# Mutating a nanobody against a bacterial nucleotidyltransferase domain protein

The target was a bacterial polymerase beta nucleotidyltransferase domain-containing protein.

Target sequence: MNKIIYLISTHINIFELFTEVYIFGSIVKNSEFPNDIDLLLVYEEYTKEIENEKNIIDEFLATLFKLEIDITLLSEKELMQTNFLEKISFNYQKLK

Starting nanobody (both chains numbered sequentially): QVQLQESGGGLVQAGGSLRLSCAASGSNLSTANAGWYRQAPGKQREFVAISSISQIKSAGSVKGRFTISRDNAKNTVYLQMNSLEPEDTAVYYCNVAANFRAYWGQGTQVTVSA

Folding the sequences together gives this model.
């Protein structure tokens, strides 16, 4: 198991306000030395709390990994409507 | 070499309060994430609260009752637990995480009686 994915998974409950969590980008494409961590966080209803949670997660992961953290927020509806997972060629791992 | 020492656990009646402490050595908490997790018998370890460098968050199940804080001068992280309920009974673990490393204390027992 990739160490980054393992460490994120041991802290998976920090994502409790999100219904789905995906990791994608270079780390999933078998890069030994990713330059960044790409996450998709999916929520049901946008709230100030969702925005605050995204900011906490960003700082937490940046401290844990010392890499650039790129977070994409989509609602469940936006996830379906944009075909985001298809646009990244299904190169992802679903963490939640 | 990072070492974490929890203290402050014990037996308390429902409605009561406890303050847990976690003293860190070999790691500078001012540049690390800190957190509290708990594990009840037969259950998976669950998140209770985290502190990133500038922000804090408590789990939904304890929001409003439990608050994480830190004293960087003492290199110590705290969990203030108020309005305790029997379901809060668990071993509470301190966590410090930075630079691809996560460290865990040995845990302190909290038991809440009806």
């Amino acid at each position: 198991m990739n160490k980054i994915i393992y460490l994120i998974s041991t802290h998976i409950n920090i994502f409790e306000l999100f219904t789905e969590v995906y990791i994608f980008g270079s780390i999933v494409k078998n890069s030994e030395f990713p330059n960044d961590i790409d996450l998709l966080l999916v929520y049901e209803e946008y709230t100030k709390e969702i925005e605050n949670e995204k900011n906490i997660i960003d700082e937490f992961l940046a401290t844990l990994f010392k890499l650039e953290i790129d977070i994409t927020l989509l609602s469940e509806k936006e996830l379906m409507q944009t075909n985001f997972l298809e646009k990244i060629s299904f190169n992802y791992q679903k963490l939640k | 070499q990072v070492q974490l020492q929890e203290s402050g656990g014990g037996l308390v009646q429902a409605g009561g309060s406890l303050r847990l402490s976690c003293a860190a050595s070999g790691s500078n908490l001012s540049t690390a994430n800190a957190g509290w997790y708990r594990q009840a018998p037969g259950k998976q370890r669950e998140f209770v609260a985290i502190s990133s460098i500038s922000q804090i968050k408590s789990a939904g199940s304890v929001k409003g009752r439990f608050t994480i804080s830190r004293d960087n001068a003492k290199n110590t992280v705290y969990l203030q637990m108020n309005s305790l309920e029997p379901e809060d009974t668990a071993v509470y673990y301190c966590n410090v995480a930075a630079n691809f490393r996560a460290y865990w204390g040995q845990g302190t027992q909290v038991t809440v009686s009806a």

All structures and binding changes described here were predicted by computation, not observed in experiments.

## 1. Ile50Thr

The binder's Ile50, in CDR2, rested against the target's Ile14 and Phe60. In a phrase, the prediction for Ile50Thr was much worse, and the starting design remained the parent. No reliable complex emerged. Threonine is smaller and more polar, so it probably covered this hydrophobic patch poorly.

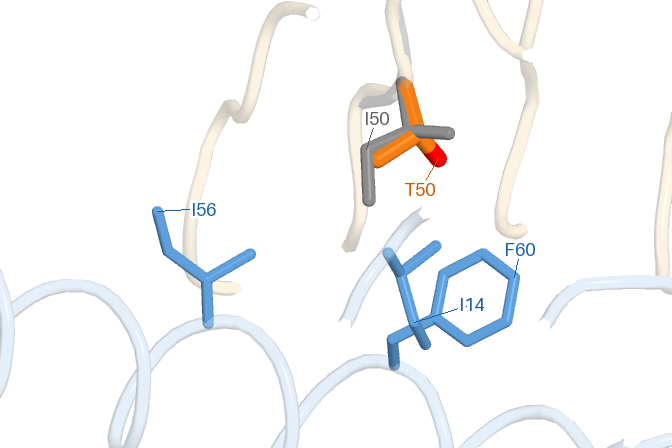
Ile50Thr overlaid on the parent's pose near Ile14, Ile56 and Phe60, with the old side chain gray, the new one orange and target residues blue. Here and below, any dashes link polar atoms that lie close in one sampled model; the text follows the consensus of the predictions, so the two can differ.

## 2. Gln55Asn

The binder's Gln55, in CDR2, touched the target's Asn55 and Ile56 and hydrogen-bonded to the former's backbone. The model said Gln55Asn strengthened the interface, and this variant became the parent. The new asparagine still touched Ile56 but bonded to target Glu59 through both backbone and side chain, suggesting that a shorter amide suited that partner. Elsewhere, binder Asn95 replaced Tyr37 in bonding to target His11, and binder Phe100 reached target Leu67.

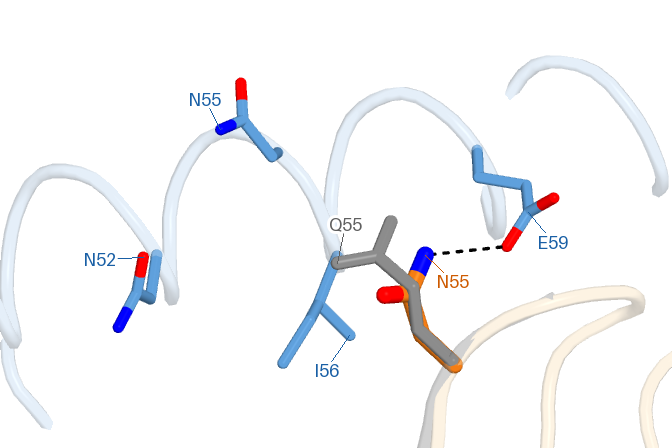
Gln55Asn with target Asn52, Asn55, Ile56 and Glu59.

## 3. Ser52Tyr

The binder's Ser52, in CDR2, lay against target Glu59 and hydrogen-bonded to it. Ser52Tyr was classified as lowering predicted affinity and was dropped. Tyrosine reached the target's Ile14, Ile56 and Phe60, but binder positions 52 and 55 both lost their bonds to Glu59. The ring may have gained its contacts by displacing the loop.

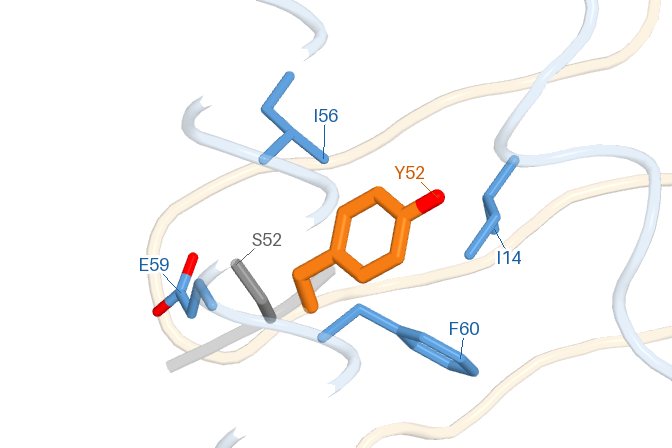
Ser52Tyr with target Ile14, Ile56, Glu59 and Phe60.

## 4. Ala98Leu

The binder's Ala98, in CDR3, only grazed the target's Thr63 and Leu64. Per the model, Ala98Leu left recognition about the same, so the parent stayed. Leucine made equally little contact, apparently finding nothing to fill.

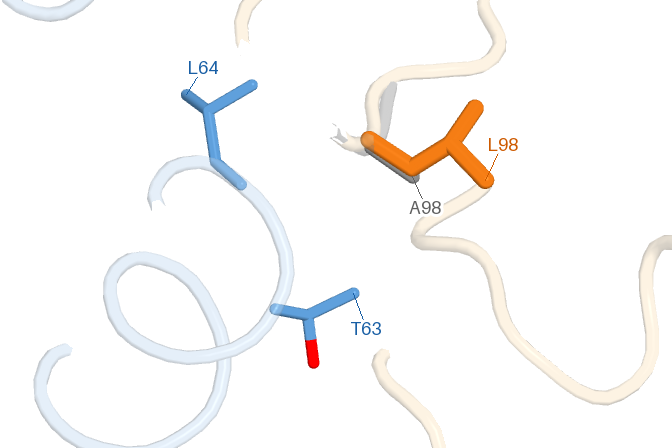
Ala98Leu with target Thr63 and Leu64.

## 5. Asn99Asp and Ala102Asp

In the binder's CDR3, Asn99 made backbone-to-backbone hydrogen bonds with target Thr63 and Leu64 and leaned on Lys66, while Ala102 brushed target Leu7 and His11. With both mutations, the target was predicted to be held more tightly, and the pair was carried forward. Asp99 kept the old contacts and added a salt bridge to Lys66. Asp102 settled against Leu7 and His11, hydrogen-bonding to the histidine, which also engaged binder Tyr37 and Trp104 while releasing Asn95. Both acids found plausible partners, so neither could be credited alone.

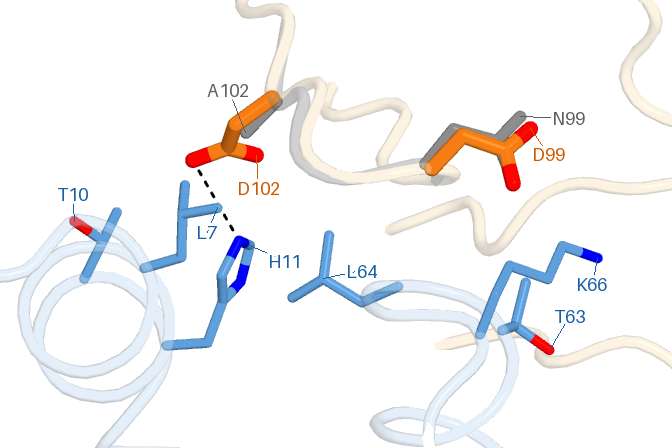
Asn99Asp and Ala102Asp with target Leu7, Thr10, His11, Thr63, Leu64 and Lys66.

## 6. Ser54Asn and Ala59Pro

In the binder's CDR2, Ser54 bonded to target Glu59 through backbone and side chain, and Ala59 scarcely met target Glu16. The predicted binding verdict was strongly unfavorable, and the pair was discarded. Asn54 preserved the Glu59 bonds and Pro59 stayed peripheral, but binder Gly60 lost its backbone bond to Glu16, and binder Ile50 shifted from target Ile14 to Phe60. Proline may have distorted the neighboring backbone, although the mutations were not tested separately.

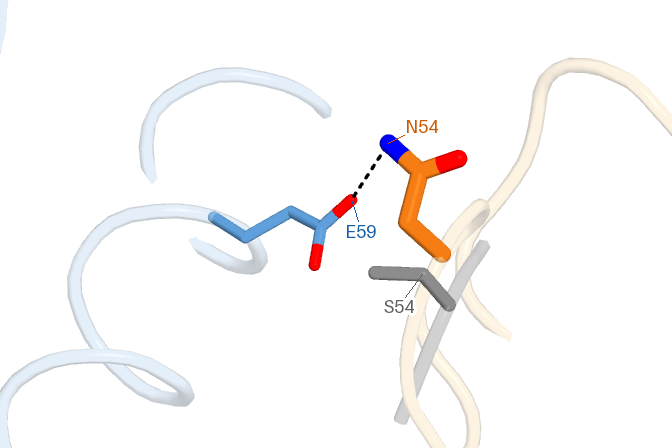
Ser54Asn with target Glu59.

## 7. Asp99Tyr

The binder's Asp99 paired its backbone with target Thr63 and Leu64 and its charge with Lys66. In short, Asp99Tyr was predicted to be far worse, and the parent was retained. The model found no trustworthy pose. Removing the charge opposite Lys66 may have contributed, though no contacts were available to confirm this.

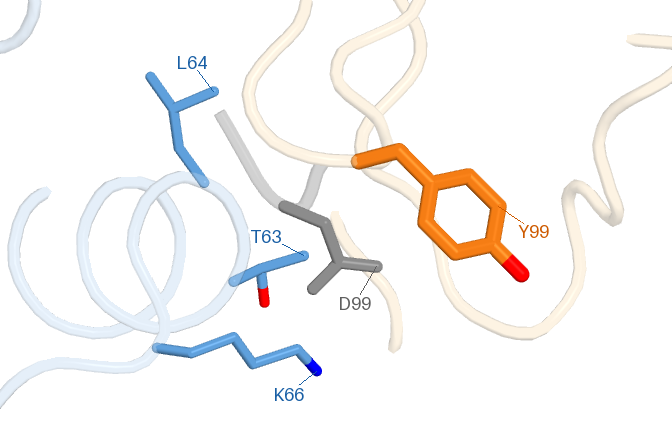
Asp99Tyr overlaid on the parent's pose near target Thr63, Leu64 and Lys66.

## 8. Asp99Trp

The same binder aspartate, salt-bridged to target Lys66, was next replaced by tryptophan. The model said Asp99Trp weakened the interface, so Asp99 stayed. Tryptophan kept the backbone bonds and touched Lys66, but could not form the salt bridge, a likely cost. Size alone could not explain why tyrosine had fared worse, since tryptophan is larger.

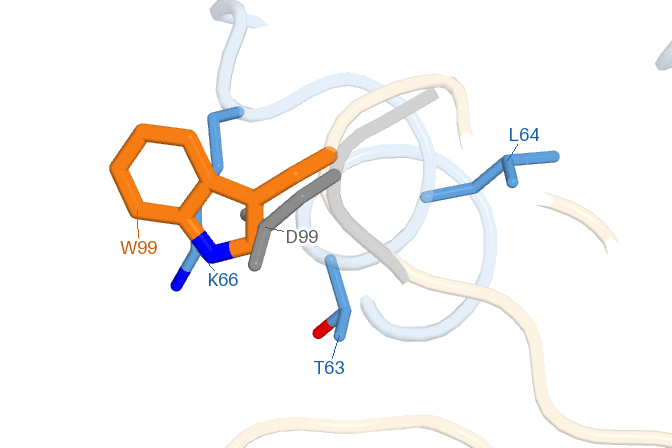
Asp99Trp with target Thr63, Leu64 and Lys66.

## 9. Asn33Arg

The binder's Asn33, in CDR1, sat against target Phe60 and Thr63 and hydrogen-bonded to the Phe60 backbone. Asn33Arg was classed as sharply reducing predicted affinity and was set aside. No convincing complex formed. A long, charged arginine probably could not fit where the compact amide met the target's helix.

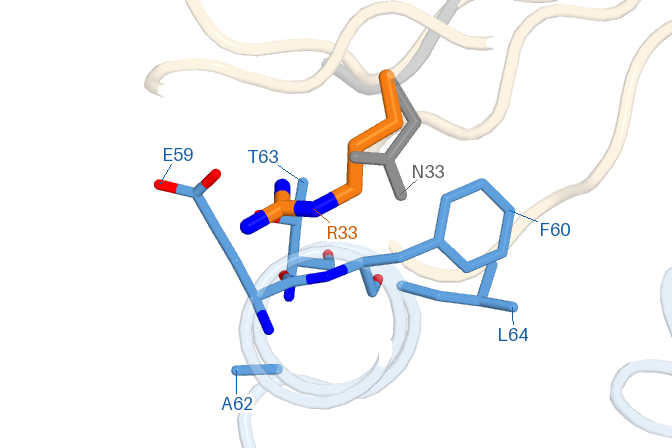
Asn33Arg overlaid on the parent's pose near target Glu59, Phe60, Ala62, Thr63 and Leu64.

## 10. Ser52Lys and Asn95Gly

The binder's Ser52 bonded to target Glu59, while Asn95, in CDR3, now hardly touched target His11. Per the model, Ser52Lys with Asn95Gly severely impaired recognition, and neither was kept. The pose was too uncertain to interpret. Lysine might have placed a charge against hydrophobic surface, or glycine might have loosened the base of CDR3.

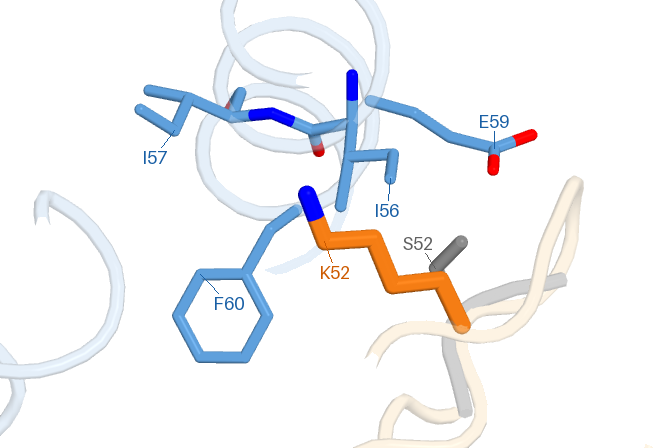
Ser52Lys overlaid on the parent's pose near target Ile56, Ile57, Glu59 and Phe60.

## 11. Ser52Tyr and Lys57Tyr

In the binder's CDR2, Ser52 bonded to target Glu59, and Lys57 formed salt bridges with target Glu16 and Glu53 while lying against Ile56. With these mutations, the target was expected to be held far more weakly, so the parent stood. Both tyrosines touched Ile56, but the salt bridges vanished, as did the side-chain bonds from binder positions 52 and 55 to Glu59. Ser52Tyr alone had cost less in an earlier parent, hinting that losing the lysine added to the damage.

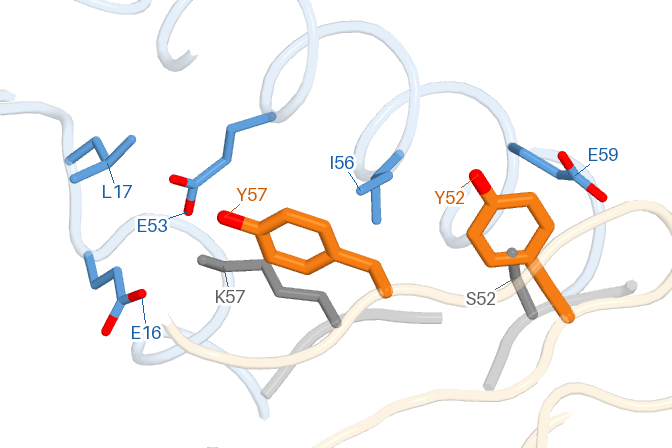
Ser52Tyr and Lys57Tyr with target Glu16, Leu17, Glu53, Ile56 and Glu59.

## 12. Ser52Leu

The binder's Ser52 still contacted only target Glu59. For Ser52Leu, the computed binding verdict was favorable, and it became the parent. Leucine gave up the hydrogen bond but nestled against target Ile56, Glu59 and Phe60. Binder Ile53 gained a backbone bond to Glu59, and Ile50 moved from target Ile14 to Phe60. Leucine seemed to fill hydrophobic space without disrupting the loop's other bonds, as tyrosine had done.

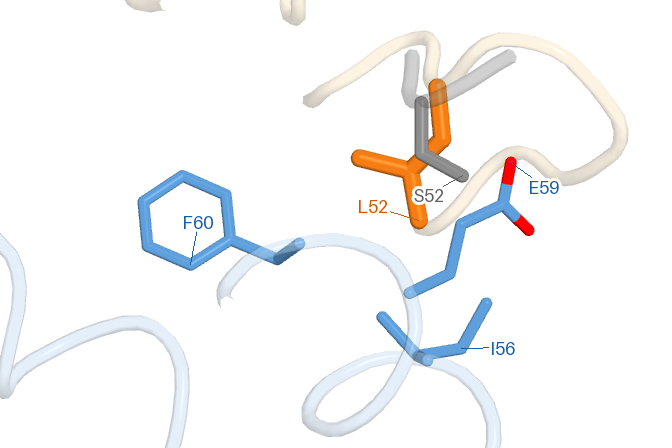
Ser52Leu with target Ile56, Glu59 and Phe60.

## 13. Phe100Met

The binder's Phe100, in CDR3, lay among target Lys3, Ile4, Phe65 and Leu67, its backbone bonding to Lys3 and Leu64. In a word, the prediction for Phe100Met was neutral, and phenylalanine stayed. Methionine kept everything except the Leu67 contact, while binder Trp104 picked up target Thr10. The site apparently accepted hydrophobic bulk without requiring a ring.

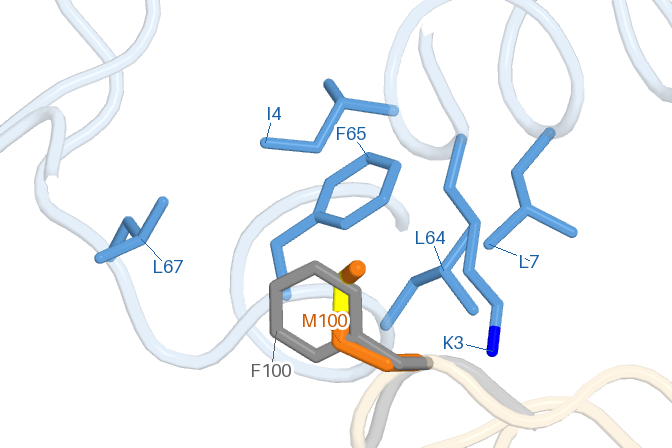
Phe100Met with target Lys3, Ile4, Leu7, Leu64, Phe65 and Leu67.

## 14. Leu52Asn

The binder's Leu52 rested on target Ile56, Glu59 and Phe60. The model said Leu52Asn greatly weakened the interface, and it was rejected. Asparagine bonded to the Ile56 backbone and touched Glu59, but lost the packing against Ile56 and Phe60. Since the two side chains are similar in size, leucine's nonpolar character probably mattered.

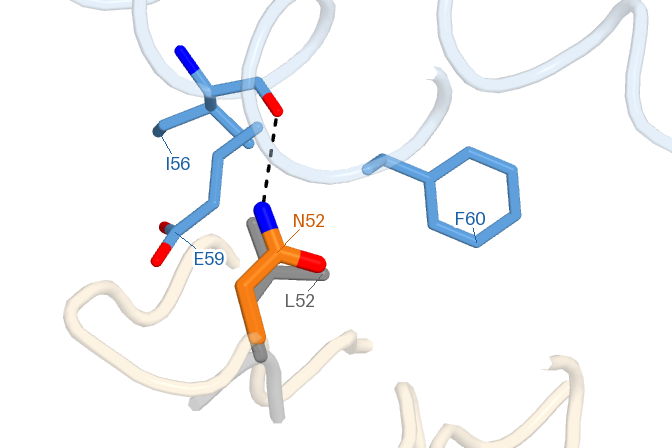
Leu52Asn with target Ile56, Glu59 and Phe60.

## 15. Leu52Phe

The same binder leucine, set against target Ile56, Glu59 and Phe60, was changed to phenylalanine. Leu52Phe was classified as strongly reducing predicted affinity, so leucine remained. No dependable pose was obtained. Together with the tyrosine variants, this suggested that the space accommodated a rigid ring poorly.

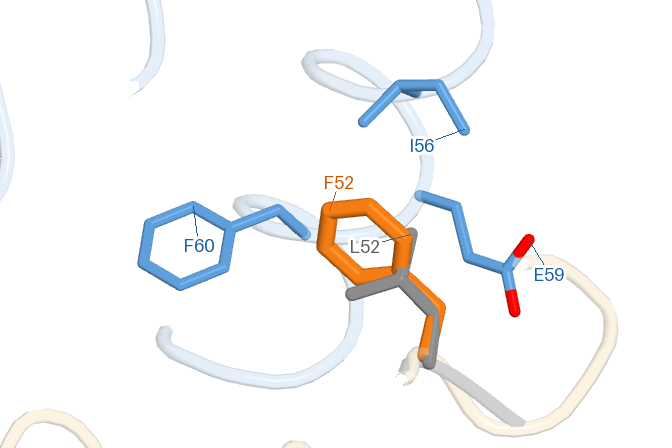
Leu52Phe overlaid on the parent's pose near target Ile56, Glu59 and Phe60.

## 16. Ile53His

The binder's Ile53, in CDR2, engaged target Glu59 through its backbone alone. Per the model, Ile53His left recognition essentially intact, and the parent was kept. Histidine preserved that bond, although binder Ser54 lost its side-chain bond to Glu59. A backbone contact would plausibly depend little on the side chain.

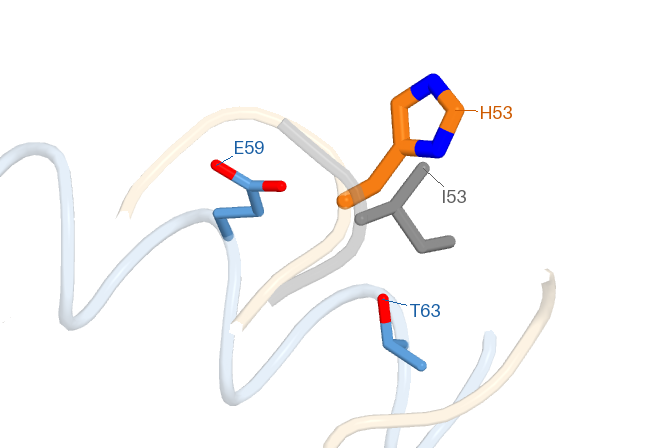
Ile53His with target Glu59 and Thr63.

## What the target wanted from a binder

The best design carried Ser52Leu, Gln55Asn, Asn99Asp and Ala102Asp. It had a confidently modelled interface and was predicted to bind far better than the starting nanobody.

Final sequence: QVQLQESGGGLVQAGGSLRLSCAASGSNLSTANAGWYRQAPGKQREFVAISLISNIKSAGSVKGRFTISRDNAKNTVYLQMNSLEPEDTAVYYCNVAADFRDYWGQGTQVTVSA

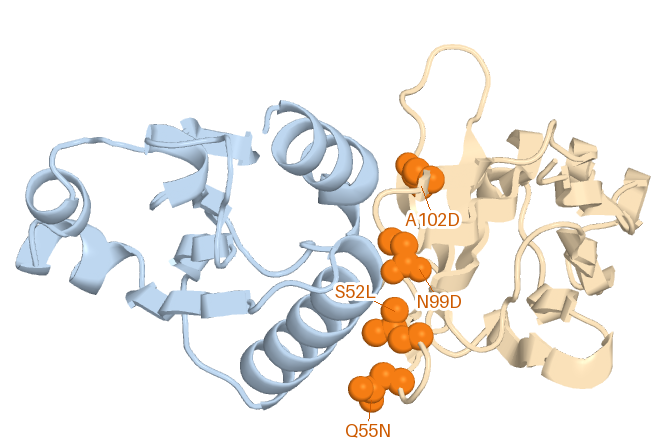
The final complex, with the target pale blue, the binder pale orange and the mutated side chains as orange spheres.

The predictions favored aliphatic side chains at binder positions 50 and 52, isoleucine and leucine, over the target's Ile56 and Phe60 patch. Around these, they favored compact polar residues: Asn33 against the target's Phe60 backbone, and Ser54 and Asn55 at its Glu59. Binder Lys57 supplied a positive charge for target Glu16 and Glu53.

In CDR3, the predictions favored backbone pairing with target Thr63 and Leu64, phenylalanine or methionine at 100, and aspartates at 99 and 102, facing target Lys66 and His11. The aspartates were introduced only together, and the final model showed Asp99 touching Lys66 without the salt bridge, leaving that interaction uncertain.

Binder positions 53 and 98 tolerated the substitutions tried. The predictions argued against threonine at 50, asparagine at 52, aromatic rings at 52 or 99, and arginine at 33. Lys52, Asn54, Tyr57, Pro59 and Gly95 appeared only in unsuccessful pairs, so their individual costs remained unresolved.